Student: How does a binder grip a helical surface made largely of alanine, glycine and other nonpolar residues, with most of its polar side chains around the rim? That is the problem posed by this site on a haemolysin-type calcium binding-related domain-containing protein from an unclassified Thiobacillus.

The target sequence is: MVWEHGFQRDGACEHCLYRGGAGDDQITGSQGDDVFSGGTGADRIAGGLGNDTYIFGRGDSMDTVIENDTTAGNADVAQFLSGISADQIWFRQVGNNLETSIIGTSDKLVIKDWYLGSANHVEQFKTTDGAQTLLDSNVANLVNAMASFAPPAAGQTTLPQNYQDALAGVIAANWQ

The starting binder, a nanobody, is: EVQLVESGGGLVQAGGSLRLSCVASGIDFSNAALAWYRQPPGNERDWVATIGIALTAYADSVKGRFTVSRDNAKNTLYLQMNSLEPEDTATYYCWDYKNQIWGQGTLVTVSS

Backbone model:
Amino acid sequence: MVWEHGFQRDGACEHCLYRGGAGDDQITGSQGDDVFSGGTGADRIAGGLGNDTYIFGRGDSMDTVIENDTTAGNADVAQFLSGISADQIWFRQVGNNLETSIIGTSDKLVIKDWYLGSANHVEQFKTTDGAQTLLDSNVANLVNAMASFAPPAAGQTTLPQNYQDALAGVIAANWQ
Amino acid sequence: EVQLVESGGGLVQAGGSLRLSCVASGIDFSNAALAWYRQPPGNERDWVATIGIALTAYADSVKGRFTVSRDNAKNTLYLQMNSLEPEDTATYYCWDYKNQIWGQGTLVTVSS
């Protein structure tokens, strides 16, 4: 569904921008390379075919990405907006899902069924500030390192000292 | 064979400086993520600094005093240590995240 006008749509759209706005939305993308912003609320976003970008920012609450694209060479991206640095993103396995969250908040970007197969992966996580990239092949290093700790509590917007001592190096080693 | 060899340790007075080197062989150095750790006498290894492709990170105890850098042409990792304190006394090790290999270590002793 195309929410914001200015792009082609109706099966001819190759680079659609989808916005959910407020409330809990369900968004299904086209076969082209789309950009998604769920907005606030608990959103479910199915990107479809193509190289899709899932935008996530502070205040977006919990968004779930459903990626099931077996096309070889796809380059799906989870893009964290400005004001989110690499050391503020927490990576955690929750059931079959990869949960990414902004520390100290309830804002989560969940990649559904990540652990059921690579067809369910986004291939890159990107920060806007600093333009760093985390490849899907490096996600396990962060999940494994962070699994030794509880996620930072609500309101803890930077890593506590003991977390930094254990994690800051691993974060720096894996974001490129 | 992957090998990391540290050098540059020694005895220095508080307030002084040292530069440590870690020469790597058998790795794709320009794409490596590397770290310095240190082990004070009788204690566990503590993380000091990490240099990846795009990011660096420092332990709070060394921020502003230590600088990690790399020379990809020489396959060498450096640690520039300034304003040394007796608490910096330790054996310093380099670490390669990908191969999970330690160097042999180089001893730094800071006297007051």

Tutor: Such a surface offers few side chains for hydrogen bonding, so shape matters. All the structures and outcomes here are computed from models of the interface, not measured. Residues are numbered sequentially along each chain, without an antibody numbering scheme.

Student: What happens with Gly52→Ile + Leu55→Trp, in the binder's CDR2 loop?

Tutor: Gly52 grazes target Ala172, while Leu55 rests against target Gln132, Ala172 and Trp175. Predicted binding is greatly reduced, and no reliable bound arrangement emerges. Crowding is plausible, but this design cannot separate the two mutations.

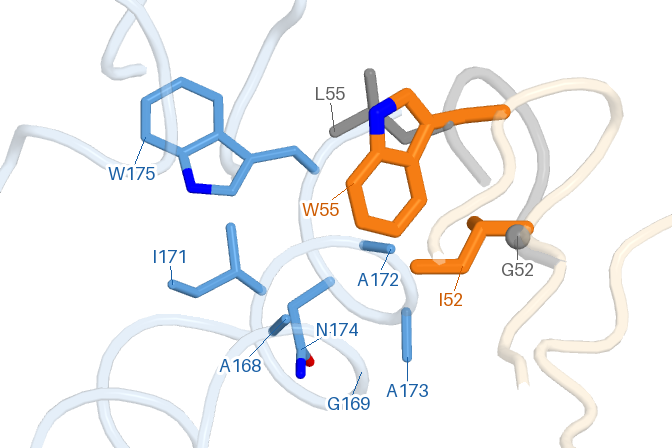
Gly52→Ile + Leu55→Trp is overlaid on the starting pose, with old side chains gray, new ones orange and target residues, including Ala172 and Trp175, blue. Throughout, dashed lines are the polar contacts of just the one model drawn; only those that persist from model to model count as bonds in the text.

Student: And Leu55→Tyr alone?

Tutor: This replaces the same leucine beside target Ala172 and Trp175, and is predicted to destabilize the complex severely. The tyrosine's contacts are uncertain, but its long, rigid side chain may not fit the leucine's space.

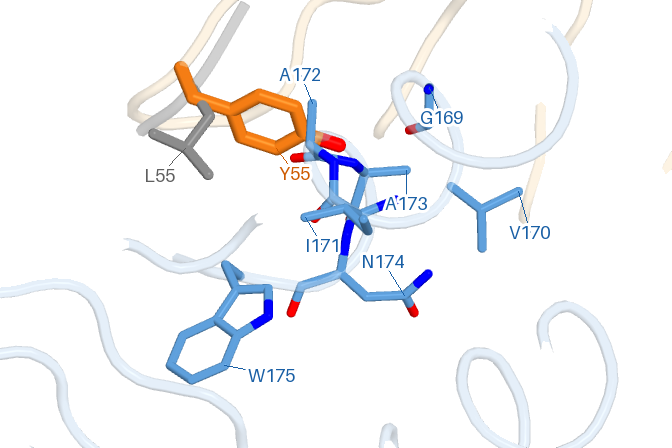
Leu55→Tyr is overlaid on the starting pose near target Ile171, Ala172 and Trp175.

Student: What about Tyr97→Val in CDR3?

Tutor: Tyr97 lies across Gly169, Val170 and Ala173 of the target helix. Predicted affinity decreases sharply, and the binder cannot be placed reliably. Valine may be too short to cover the shallow patch that the ring spans.

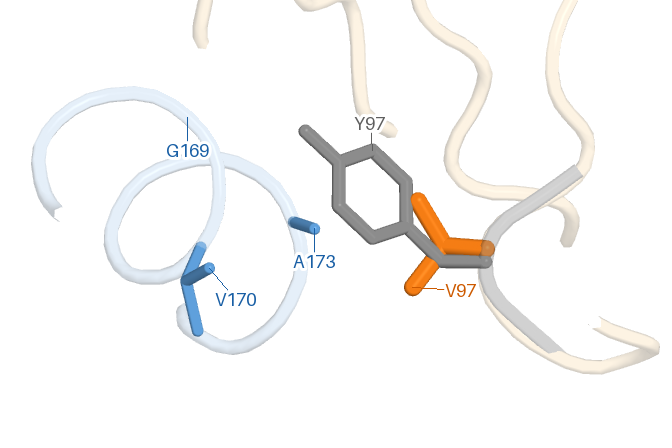
Tyr97→Val is shown on the starting pose with target Gly169, Val170 and Ala173.

Student: How does Leu55→Ser fare?

Tutor: It removes the nonpolar side chain that meets target Gln132, Ala172 and Trp175, and is expected to hurt badly. There is no dependable structure to inspect, but a small, polar serine probably leaves hydrophobic surface uncovered.

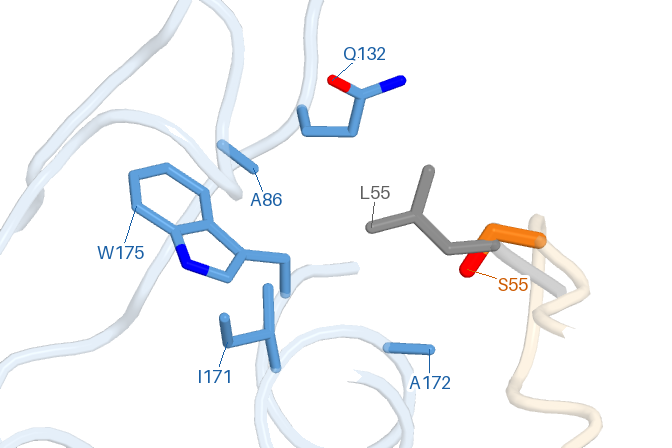
Leu55→Ser is shown on the starting pose with target Gln132, Ala172 and Trp175.

Student: What does Ala57→Leu do in CDR2?

Tutor: Ala57 touches Ala168 on the target helix. The mutation is computed to be strongly unfavorable, leaving the binder's placement unresolved. Leucine's forked shape may sit awkwardly against the helix.

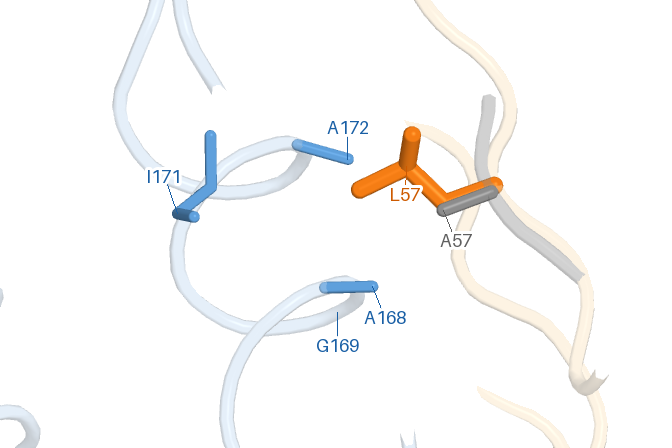
Ala57→Leu is overlaid on the starting pose beside target Ala168, Ile171 and Ala172.

Student: And Thr50→Ser + Ala54→Trp, in the same loop?

Tutor: Thr50 meets target Gly169, Ala172 and Ala173, and Ala54 meets target Gln176. Predicted binding is much reduced, with no trustworthy new contacts. The lost methyl group, the bulky indole or both could be responsible.

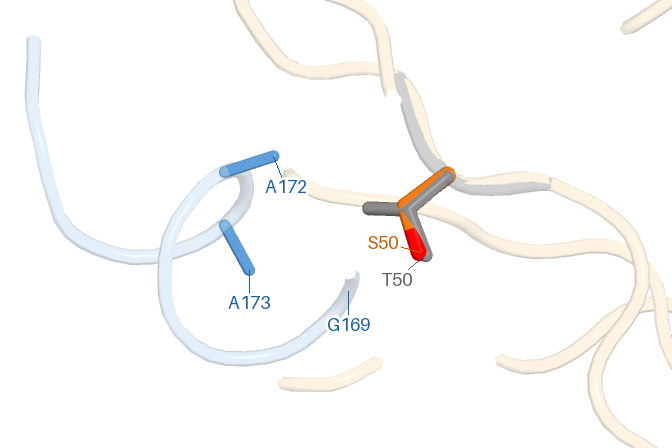
Thr50→Ser is shown on the starting pose with target Gly169, Ala172 and Ala173.

Student: What comes of Gly52→Gln?

Tutor: The binder's glycine only brushes target Ala172. Replacing it is predicted to destabilize the complex greatly, and the bound geometry is uncertain. There may be no room for a side chain, or the loop may need glycine's backbone flexibility.

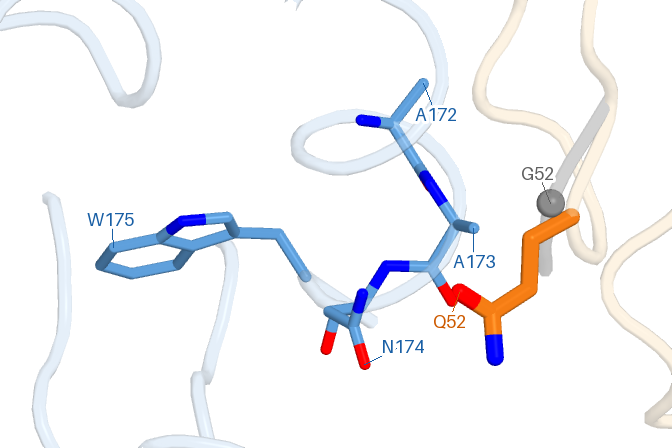
Gly52→Gln is overlaid on the starting pose near target Ala172, Ala173 and Asn174.

Student: How about Tyr97→Ser?

Tutor: This takes away the ring over target Gly169, Val170 and Ala173. Predicted affinity decreases steeply, so the starting sequence remains the best design so far. No clear binding mode emerges; like valine, serine probably lacks the ring's reach and flat face.

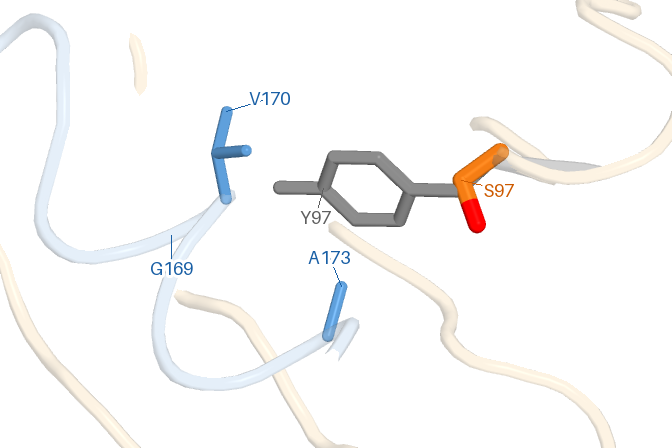
Tyr97→Ser is shown on the starting pose with target Gly169, Val170 and Ala173.

Student: What does Ala57→Phe do?

Tutor: The alanine reaches only target Ala168. Predicted binding is improved, and this becomes the best design so far. Phe57 keeps that contact and extends to target Asp87, Ile171 and Ala172. Given the leucine result, the likely advantage is a flat ring lying along the helix, since added bulk alone is not enough.

Nearby contacts shift too. Binder Ala33 gains target Ala172, binder Trp47 trades target Gly169 for Gln164, and binder Thr50 moves from target Gly169 and Ala172 to Ala168.

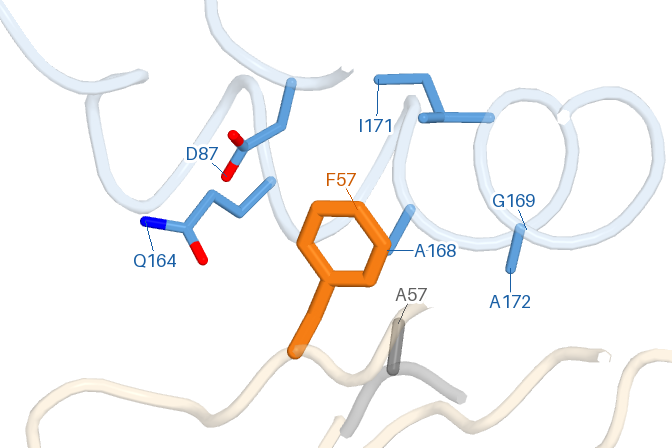
Ala57→Phe is shown with target Asp87, Ala168, Ile171 and Ala172.

Student: With Phe57 carried forward, what about Leu55→Ile + Lys98→Gln?

Tutor: Leu55 now nestles among target Ala86, Gln132, Ile171 and Trp175, while Lys98 in CDR3 has no consistent partner. The pair is computed to be unfavorable and is dropped. Ile55 exchanges target Gln132 and Trp175 for Asp87 and Ala172. The backbone of binder Ala54 gains a hydrogen bond to target Gln132, and Phe57 loses target Ala172. This repacking may be costly, but neither mutation can be singled out.

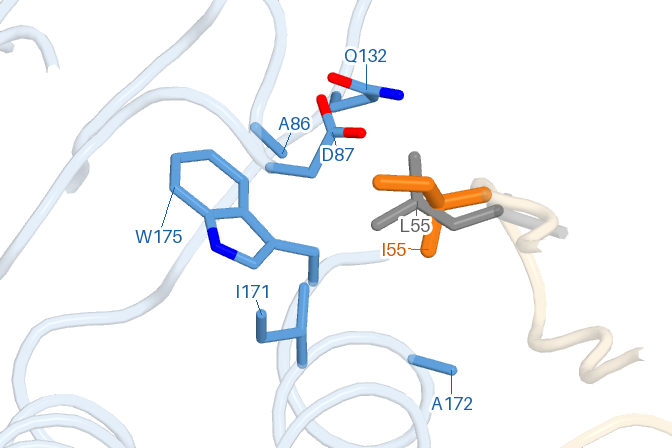
Leu55→Ile is shown with target Ala86, Asp87, Gln132, Ile171 and Trp175.

Student: And Tyr97→His?

Tutor: In the best design so far, Tyr97 leans on target Gly169. Predicted binding is essentially unchanged, so tyrosine stays. His97 touches target Gly169 and Val170, suggesting that a smaller ring can supply what valine and serine cannot.

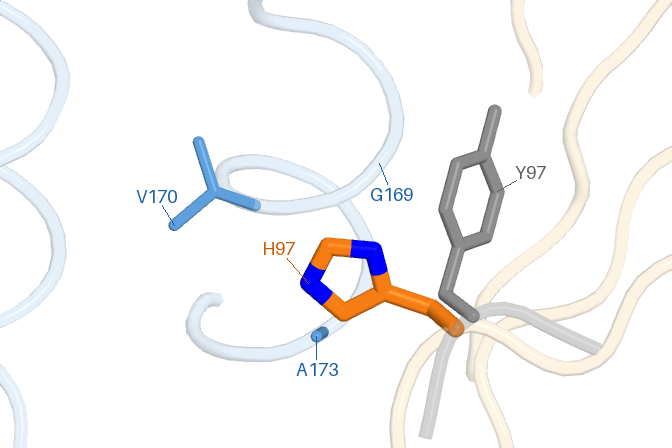
Tyr97→His is shown with target Gly169, Val170 and Ala173.

Student: How does Thr50→Val + Tyr58→Leu fare in CDR2?

Tutor: Thr50 contacts target Ala168, and Tyr58 skims target Gln161 and Gln164. Together the mutations are expected to hurt, and neither is kept. Val50 still meets Ala168, and Leu58 grazes Gln164. Binder Trp47 gains a hydrogen bond to target Asp165, but binder Ala33 and Phe57 both lose target Ala172. A looser fit on the helix, from either mutation, may be the cause.

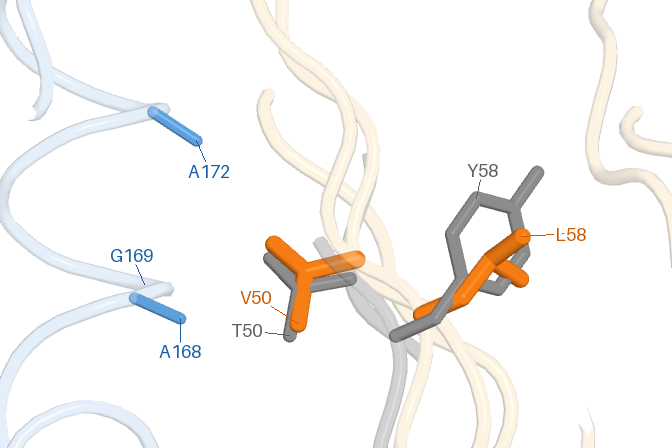
Thr50→Val + Tyr58→Leu is shown with target Ala168, Gly169 and Ala172.

Student: What about Ala54→Ser + Tyr97→His?

Tutor: Ala54 sits against target Gln176, and Tyr97 against target Gly169. The pair is predicted to stabilize the complex, and both join Phe57 in the best design so far. Ser54 touches target Gln132 and hydrogen bonds to the backbone of Gln176. His97 covers target Gly169, Val170 and Ala173, while Phe57 loses target Ala172. Since histidine alone makes little difference, serine's hydroxyl probably contributes, though it may need the histidine alongside it.

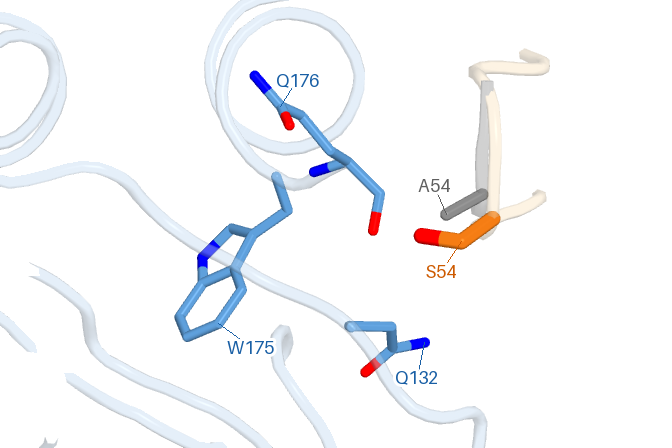
Ala54→Ser is shown with target Gln132, Trp175 and Gln176.

Student: What happens with Ile53→Arg in CDR2?

Tutor: Ile53 rests on Gln176, at the end of the target chain. Predicted affinity increases, making this the best design so far. Arg53 touches the same residue, so the contacts do not explain the gain. A flexible, charged side chain may suit this polar edge better than a hydrophobic one.

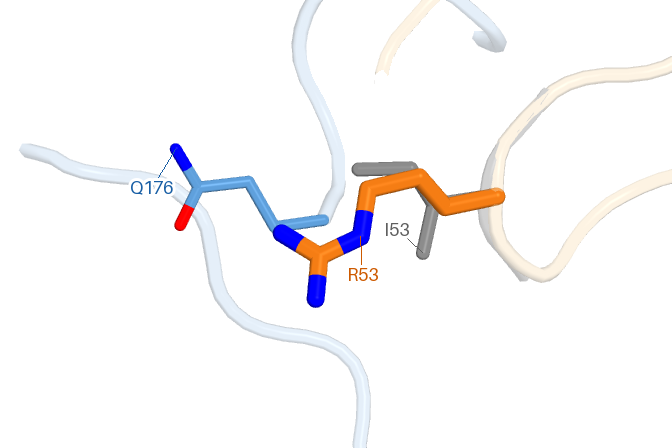
Ile53→Arg is shown with target Gln176.

Student: On that design, what does Leu55→Ile do alone?

Tutor: Leu55 still meets target Ala86, Gln132, Ile171 and Trp175. Predicted binding is about the same, and leucine is retained. Ile55 contacts target Ala86, Asp87 and Ala172, while hydrogen bonds form between Arg53 and target Gln176 and between the Ser54 backbone and target Gln132. These may offset the lost packing, and isoleucine preserves leucine's size and nonpolar character.

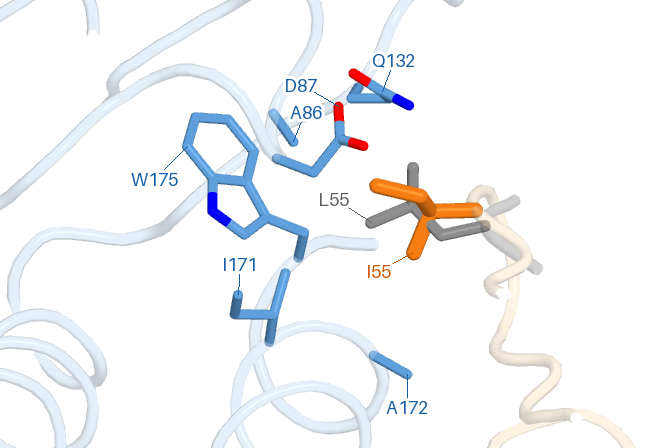
Leu55→Ile is shown with target Ala86, Asp87, Gln132, Ala172 and Trp175.

Student: And Lys98→Gln alone?

Tutor: The binder's lysine makes no lasting contact with the target. The mutation is computed to be roughly neutral and is not kept. Gln98 just brushes target Ala173, probably too lightly to matter. Thus Leu55→Ile and Lys98→Gln are each tolerated here, although unfavorable together earlier; either their combination or the different background could account for that.

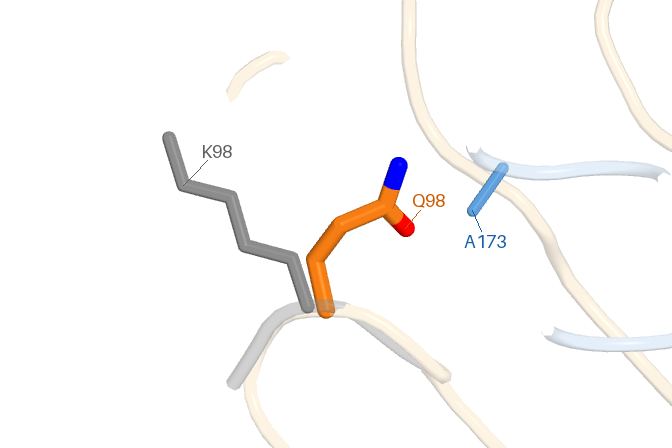
Lys98→Gln is shown with target Ala173.

Student: Which design is best overall?

Tutor: The one carrying Ile53→Arg + Ala54→Ser + Ala57→Phe + Tyr97→His. Its predicted binding is greatly improved over the start, and its interface is modelled with confidence.

Its sequence is: EVQLVESGGGLVQAGGSLRLSCVASGIDFSNAALAWYRQPPGNERDWVATIGRSLTFYADSVKGRFTVSRDNAKNTLYLQMNSLEPEDTATYYCWDHKNQIWGQGTLVTVSS

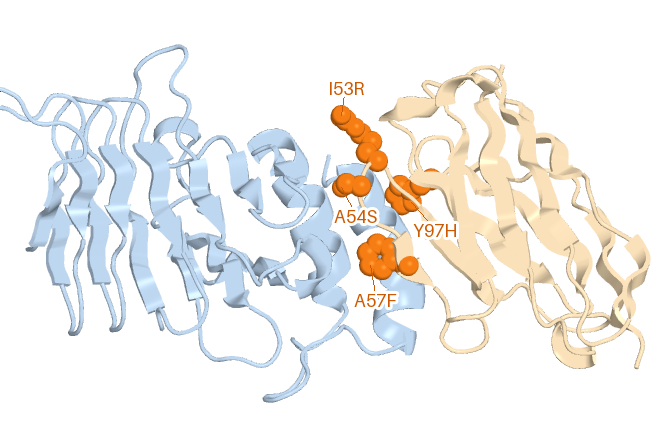
The whole final complex is shown with the target pale blue, the binder pale orange and the side chains that differ from the start as orange spheres.

Student: So what does this target want from a binder?

Tutor: The predictions favor close, shape-matched packing along its helix. That means a flat phenylalanine at binder position 57, over target Asp87, Ala168 and Ile171, and a ring at 97, histidine or tyrosine, over the patch around target Gly169. Position 55 suits a medium aliphatic side chain, with leucine reaching target Ala86, Gln132, Ile171 and Trp175. Binder Ala33, Trp47, Thr50 and Asp60 complete the interface, the last with a backbone hydrogen bond to target Gln161, though their individual preferences are untested.

At the rim near target Gln176, the predictions favor polar residues: arginine at 53 and, alongside His97, serine at 54, although the serine's contacts do not show consistently in the final model. They argue against replacing Gly52 with a large residue, against tyrosine or serine at 55, against leucine at 57, and against trading the ring at 97 for a short side chain.